# Designing a minibinder against a GmrSD N-terminal domain protein

The target was a GmrSD restriction endonuclease N-terminal domain-containing protein from a termite gut metagenome.

Target sequence: MKTFNITAIKPNLPFKIAHQNVTFPSVRMFLSSEYNYQIDYDIYLETYGINLQRDFVWSEFQKQQFVLSILKGINIPQVAAVIYSPDDKTDVYMIVDGKQRFSALFDFVANKFPISCENELFYFDELPTDVKNFLLRFEFQGQAAYSYPDKKISDAGLIQWFRLLNFAGTEQEKEHIELLKSKLQ

Starting binder: QDDEDEEDREYAALVARFHARHFKRLYGPERVQFTPEFSIDELELTIRVRVGDGPVQVHDIRIN

The predicted pose of the binder on its target:
Amino acid sequence: MKTFNITAIKPNLPFKIAHQNVTFPSVRMFLSSEYNYQIDYDIYLETYGINLQRDFVWSEFQKQQFVLSILKGINIPQVAAVIYSPDDKTDVYMIVDGKQRFSALFDFVANKFPISCENELFYFDELPTDVKNFLLRFEFQGQAAYSYPDKKISDAGLIQWFRLLNFAGTEQEKEHIELLKSKLQ
Amino acid sequence: QDDEDEEDREYAALVARFHARHFKRLYGPERVQFTPEFSIDELELTIRVRVGDGPVQVHDIRIN
Repeated sequence: MKTFNITAIKPNLPFKIAHQNVTFPSVRMFLSSEYNYQIDYDIYLETYGINLQRDFVWSEFQKQQFVLSILKGINIPQVAAVIYSPDDKTDVYMIVDGKQRFSALFDFVANKFPISCENELFYFDELPTDVKNFLLRFEFQGQAAYSYPDKKISDAGLIQWFRLLNFAGTEQEKEHIELLKSKLQ
Repeated sequence: QDDEDEEDREYAALVARFHARHFKRLYGPERVQFTPEFSIDELELTIRVRVGDGPVQVHDIRIN
């Protein structure tokens, strides 16, 4: 008789993850001068001399469709980040998964590209106030690992987490994952 | 002694403090009542947040 052992399946990461009901700062909070929020899109792995995440690869159309998805309230995939807090006022969001989505939203709010509505193009600043406020209140959701100067997450641990999050990704992501895996040897 | 349980409790406390800071920044510190509870057996942090006179929000955060 087969016995199913769920504990044998749990992730074997060298750090703890908080998940399910973790929320992130709103766009407004990230842009506020009152707090020192930083976003690290690349996560440079000093040990291996390579970025954890590949470059920004979304077309303008893909970025536009993502912003529209936020406004529709659908198709908002969860993200994953290490939140590094070097002091009481600074939080660095090291994006392990969600680089394209984060950058698309922040680029739009910075008026770098427009979205389409009824065959008309609208930059963020051209939107009605209530729509702008909706986007400014938006919070990504997902998983987080909490890190401090005396409890840093190793470069190898970051690769291990990235691989778990992306094992069913696109062919291009699989190629980058294989490169990162080769660095763990 | 069980050093792993102490590490888990310390980590849960840090996660709770981070979320307390998050909700206070979001809603204003005077408006937020924040009550964390950590279950060592479940490795689960339960956060109860009330904003002003509003309903209690419950956030069950899993720590693995």

All structures and binding effects here were computed rather than measured, so they may be mistaken.

## The binder's third strand

Let us begin with Ile61Phe, which ranked worse than the starting sequence. Ile61, on the binder's third strand, had rested against target Ala18 and Val22. Phenylalanine kept Val22 but traded Ala18 for Asn21, while binder His19 gained a hydrogen bond to target Tyr146. The ring may have fitted this spot less well than a compact, branched side chain.

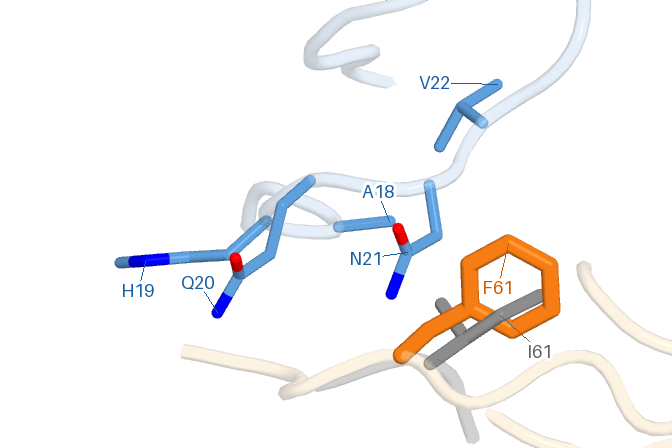
Ile61Phe beside target Ala18, Asn21 and Val22, with the old side chain gray, the new one orange and target residues blue. The close-ups each come from a single predicted structure, whose polar contacts are dashed; some don't hold up in repeat predictions, and the text doesn't count them.

Asp41Glu/Asp60Asn/Arg62Tyr ranked about level with the parent sequence. Binder position 41, in a loop, had no lasting contact either way. Positions 60 and 62 kept their backbone hydrogen bonds to target Asn21 and His19, and tyrosine lay against target His19 and Gln20 as arginine had. Bonds made by the main chain can survive a change of side chain, which may explain the tolerance.

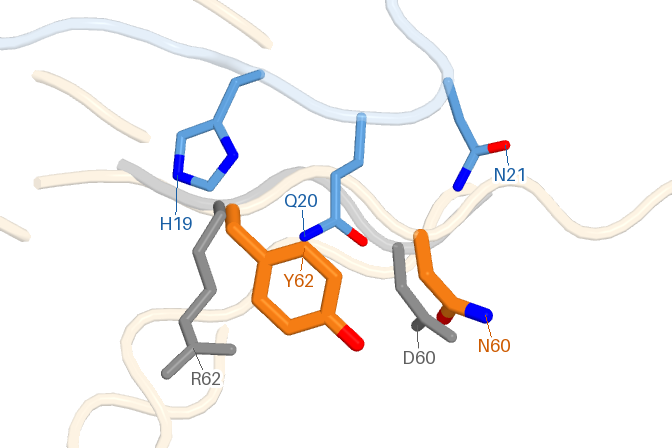
Asp60Asn and Arg62Tyr with target His19, Gln20 and Asn21.

His22Arg/Arg62Tyr ranked far lower, and the complex could not be modelled reliably. His22, on the binder's first helix, had leaned on target Met29. Since Tyr62 had just been tolerated, suspicion fell on the long, charged arginine, although it was never tested alone.

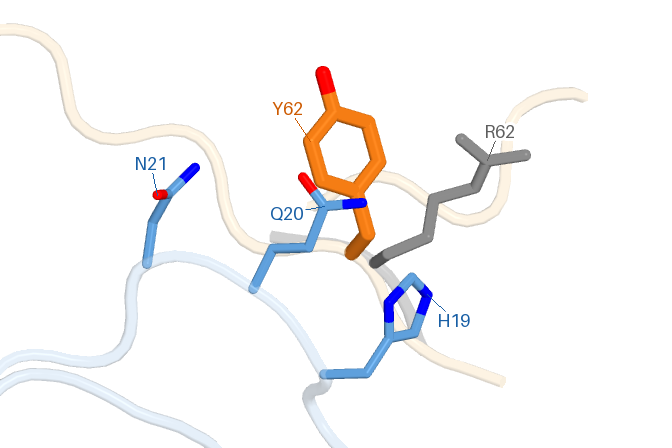
Arg62Tyr with target His19, Gln20 and Asn21.

Ile61Arg was predicted to be very harmful, leaving the binder without a dependable placement. It put a charge where isoleucine had met target Ala18 and Val22, and such small nonpolar groups probably offered little to repay arginine for shedding its water.

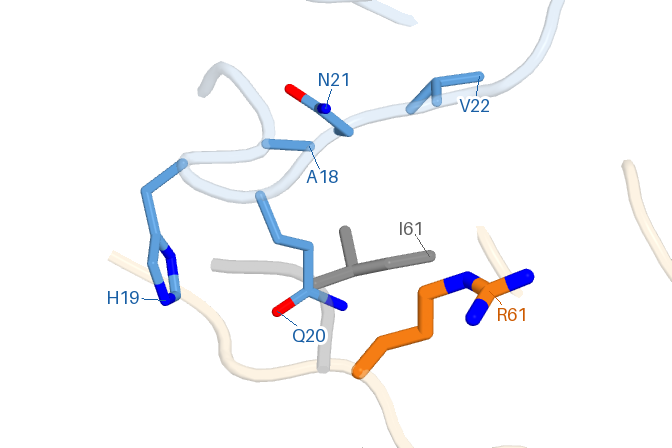
Ile61Arg near target Ala18 and Val22.

## Along the binder's first helix

Leu14Phe/Arg21Asp/Arg25Lys also ranked far worse, with no trustworthy model of the complex. In the parent sequence, Leu14 touched target Tyr148, and both arginines formed salt bridges with target Asp91. Arg21 also hydrogen-bonded to the target's Asp88 backbone, while Arg25 lay along target Met29, Tyr35 and Tyr37, hydrogen-bonding to the last. An aspartate facing Asp91 could have turned attraction into repulsion, but we cannot apportion blame among these replacements.

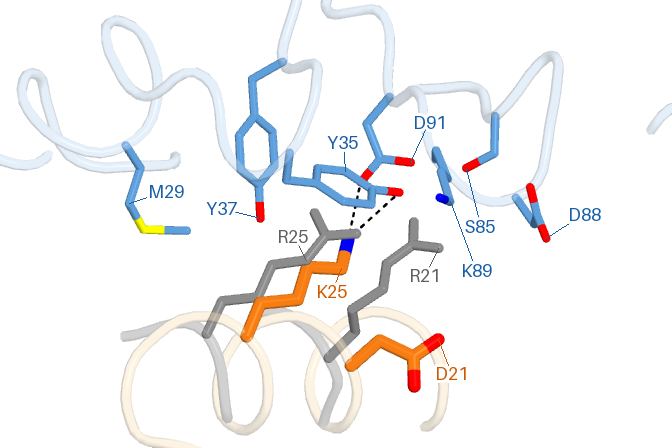
Arg21Asp and Arg25Lys with target Met29, Tyr35, Tyr37, Asp88 and Asp91.

Asp8Ser/Leu26Lys was expected to enhance affinity, and it became the parent sequence. Serine gave up Asp8's salt bridge and only grazed target Lys16. Lys26 kept leucine's contact with target Met29 and added a salt bridge to target Glu139. Lysine plausibly suited the site because it carries a charge at the end of a hydrocarbon stem. Binder Tyr11 also gained contacts with target Ile17 and Ala18, though neither replacement could be credited separately.

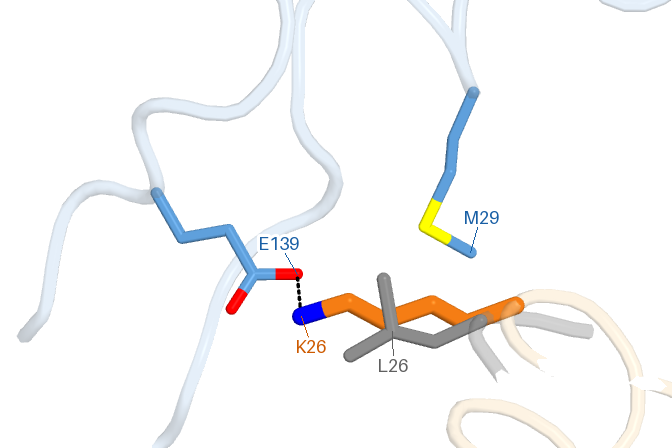
Leu26Lys with target Met29 and Glu139.

For Phe18Ile/His22Ala, the prediction was a strongly destabilized complex, with no reliable binding geometry. Phe18 had sat against target Ile83, Asp91 and Tyr146. His22 had touched target Thr23 and Met29 and hydrogen-bonded to Glu139. Removing both rings probably left the middle of the helix poorly supported.

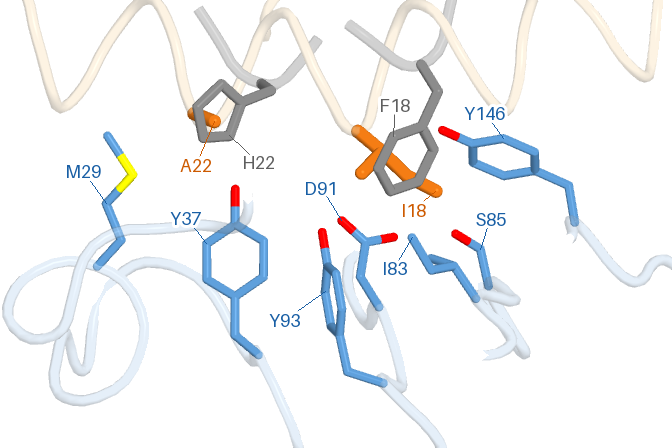
Phe18Ile and His22Ala with target Met29, Ile83, Asp91 and Tyr146.

## The target's surface around Lys16 and Ala18

Val15Ala/Asn64Ser left the ranking essentially unchanged and was not kept. On the helix, alanine still touched target Tyr146 but no longer reached Ala18. At the binder's C terminus, serine preserved the backbone pairing with target Ile17 and added a hydrogen bond to target His19. Small gains and losses may have cancelled.

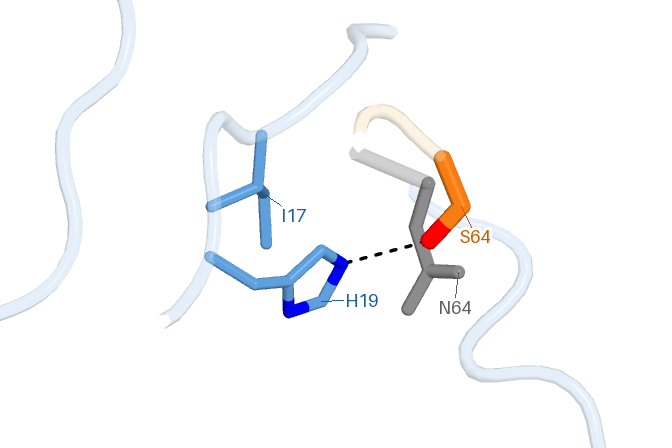
Asn64Ser with target Ile17 and His19.

Tyr11Arg ranked below the parent sequence. The tyrosine had nestled against target Lys16, Ile17 and Tyr146, hydrogen-bonding to the backbone of Lys16, Ala18 and Ala144. Arginine bonded to the Tyr146 backbone instead and lay against target Lys16 and Lys151, while binder His22 lost its bond to target Glu139. Exchanging a ring for a positive charge between lysines was a likely cost.

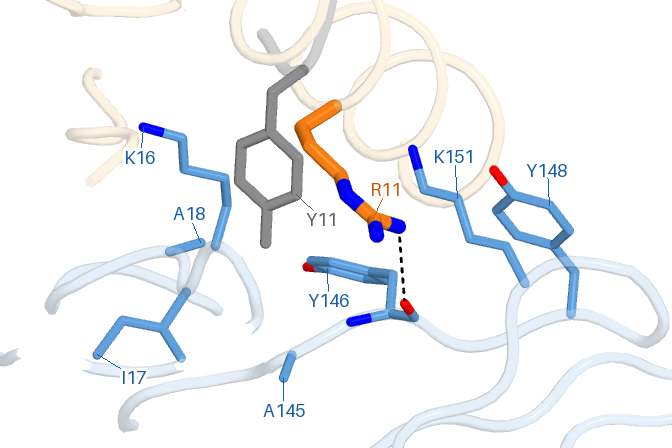
Tyr11Arg with target Lys16, Ile17, Ala18, Tyr146 and Lys151.

Ile61His/Arg62Phe was expected to reduce affinity. Histidine hydrogen-bonded to the target's Gln20 backbone and touched Val22, but abandoned Ala18. Phe62 retained arginine's contacts with target His19. The replacements were not separated, yet as with Phe61, a ring at position 61 coincided with losing Ala18 and ranking lower.

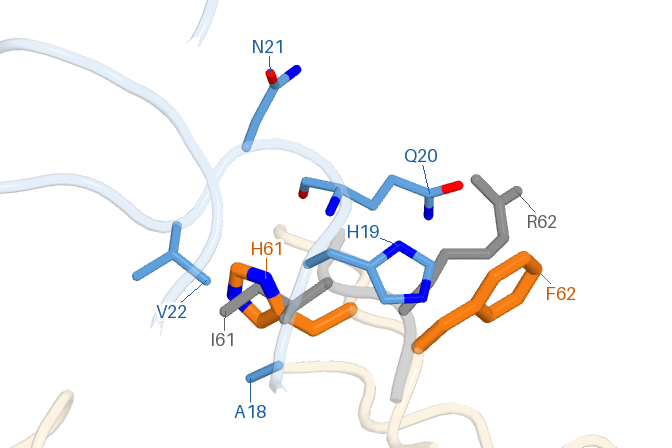
Ile61His and Arg62Phe with target Ala18, His19, Gln20 and Val22.

Tyr11Phe ranked higher and was carried forward. Without the hydroxyl, the hydrogen bonds to the target backbone disappeared, but the ring settled against target Lys16, Ile17, Ala18 and Tyr146. Binder Ser8 gained a hydrogen bond to target Lys16, and binder His19 gained one to the target's Thr23 backbone. Together with the arginine result, this suggested that nonpolar fit mattered more here than hydrogen bonding, perhaps because a partly buried hydroxyl is costly to strip of water.

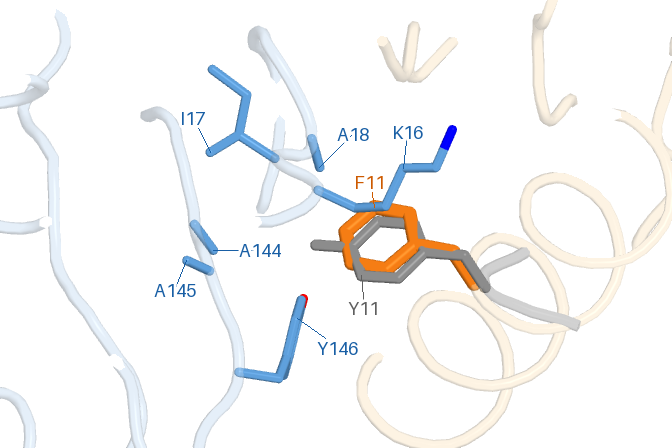
Tyr11Phe with target Lys16, Ile17, Ala18, Ala144 and Tyr146.

## The strand pairing and the neighbouring helix face

Arg62Gln ranked far worse, and no convincing bound arrangement emerged. By this stage, Arg62's only steady contact was its backbone pairing with target His19, which glutamine should also have been able to make. The contacts did not explain this result.

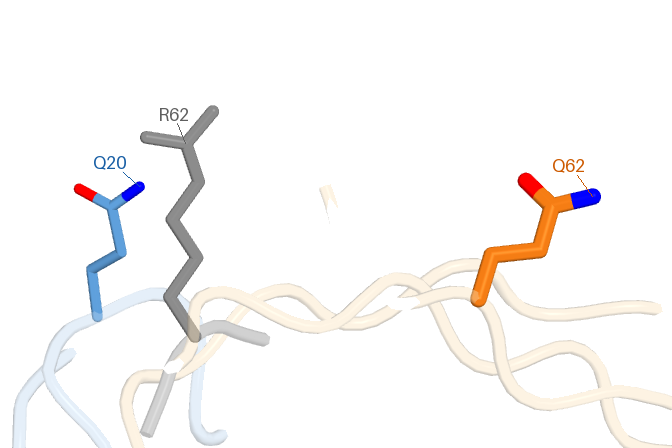
Arg62Gln near target Gln20, with the variant superposed on the parent's pose.

Ser8Asp/His19Gln/Glu37Ser was predicted to destabilize the complex greatly. Asp8 restored the salt bridge to target Lys16, and Gln19 kept histidine's contacts with target Val22 and Thr23. Ser37, on the first strand, brushed target Asn21, where glutamate had made no stable contact. However, the binder moved: its Ser39 paired with the target's His19 backbone in place of Arg62, and Asp60 and Ile61 let go of target Asn21. That disrupted pairing may have outweighed the salt bridge, though which replacement caused the shift was unclear.

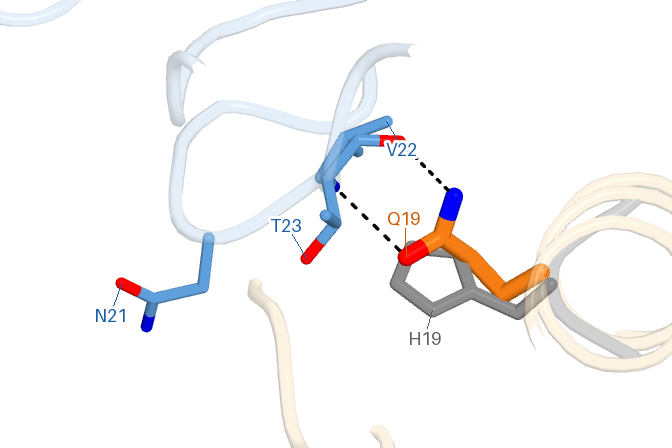
His19Gln with target Asn21, Val22 and Thr23.

With Phe18His, the ranking fell sharply and the binder's position became uncertain. Phe18 had been lodged against target Ile83, Tyr146 and Tyr148. This single replacement showed that a ring alone was not enough in the predictions, presumably because the smaller, polar histidine matched those hydrophobic neighbours poorly.

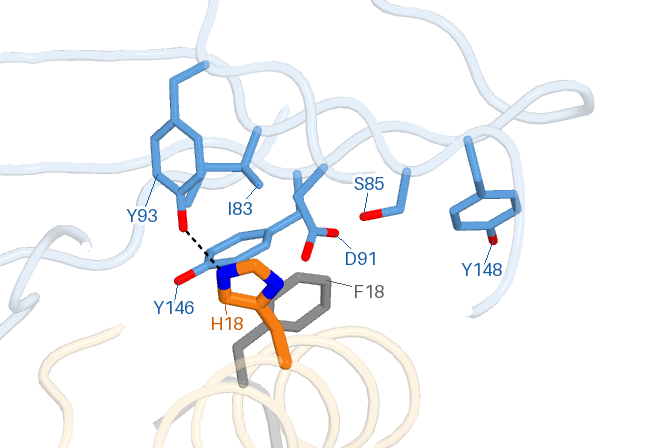
Phe18His with target Ile83, Tyr146 and Tyr148.

Asn64Asp was predicted to be harmless, but offered no gain and was not adopted. The terminal residue kept its backbone pairing with target Ile17, lost a hydrogen bond to the target's Phe15 backbone and gained one to target His19. As with serine, the preserved pairing may have mattered more than the side chain.

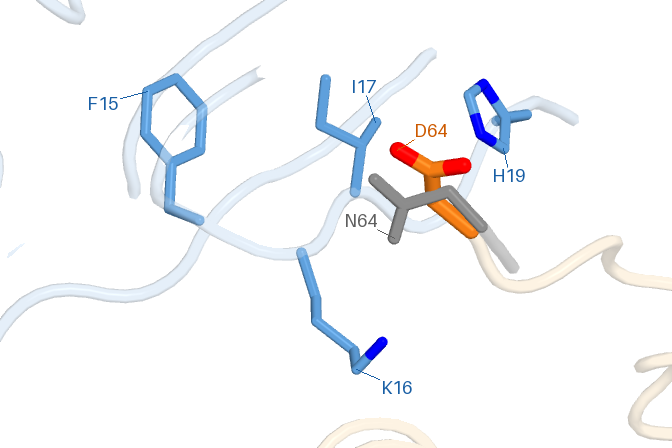
Asn64Asp with target Phe15, Lys16, Ile17 and His19.

His19Gln/His59Phe/Arg62Gln ranked better and became the parent sequence. Gln19 stayed against target Val22 but lost the bond to the Thr23 backbone. On the third strand, Phe59 lightly touched target Asn21, Thr23 and Gln141, where histidine had only skimmed Thr23. Gln62 kept the backbone pairing with target His19. These modest changes did not explain the gain. Notice that Arg62Gln had ranked far worse alone, and His19Gln had appeared in a poor variant, so a replacement's effect could depend on its companions.

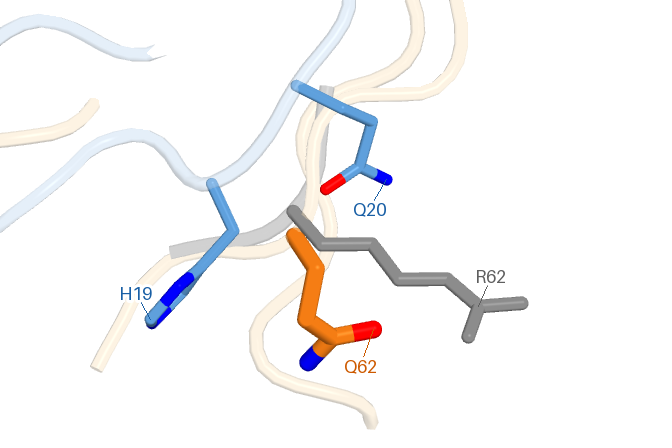
Arg62Gln with target His19 and Gln20.

Phe18Tyr/Gln19Phe was expected to reduce affinity severely, and it yielded no credible docking. It added a hydroxyl to the ring that had met target Ile83, Tyr146 and Tyr148, and put a bulky ring where Gln19 had touched target Val22. Crowding at either site was possible, and the two could not be disentangled.

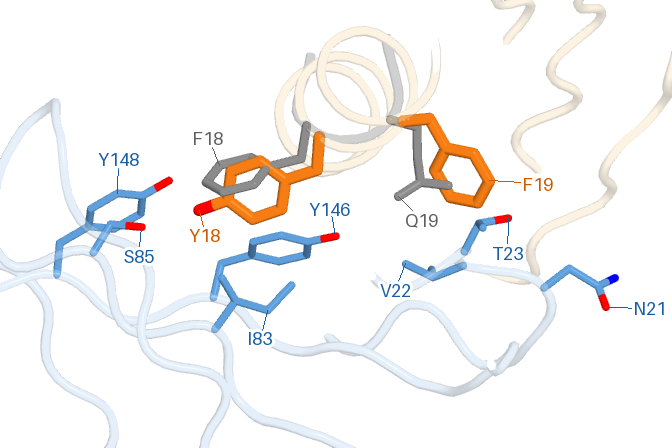
Phe18Tyr and Gln19Phe with target Val22, Ile83, Tyr146 and Tyr148, the variant superposed on the parent's pose.

## The interface as a whole

The best design carried Asp8Ser/Tyr11Phe/His19Gln/Leu26Lys/His59Phe/Arg62Gln. It ranked far above the starting sequence, and its interface was predicted with confidence.

Final binder: QDDEDEESREFAALVARFQARHFKRKYGPERVQFTPEFSIDELELTIRVRVGDGPVQVFDIQIN

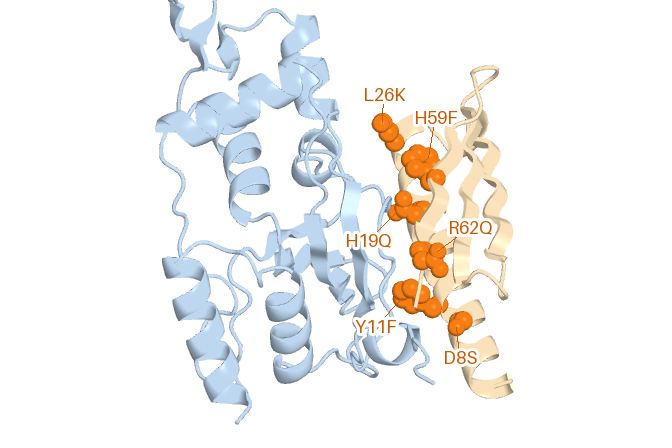
The final complex, with the target pale blue, the binder pale orange and side chains that differ from the start as orange spheres.

So what did this target want? The predictions favored a helix with a nonpolar face: binder Phe11 against target Lys16 through Ala18, and binder Leu14, Val15 and Phe18 around target Tyr146, with Phe18 also reaching Ile83 and Tyr148. At position 11, phenylalanine outranked tyrosine, which outranked arginine. Every variant that replaced Phe18 ranked far worse, although only histidine was tested alone.

Further along the helix, the favored design placed positive and polar groups opposite the target's acids and tyrosines. Binder Arg21 met target Asp91, Arg25 met Tyr35 and Tyr37, and His22 and Lys26 met Glu139. The evidence for these came from combined replacements, but it argued for retaining His22 and against an acid at position 21.

Finally, the predictions favored backbone hydrogen bonds from binder positions 60, 62 and 64 to the target's Lys16 to Asn21 stretch, with a compact hydrophobic Ile61 against target Ala18 and Val22. Position 64 accepted several small polar side chains, whereas position 62 depended on context. The things to avoid were rings or a positive charge at 61, arginine at 11, a polar ring at 18, and changes that displaced the third strand from the target.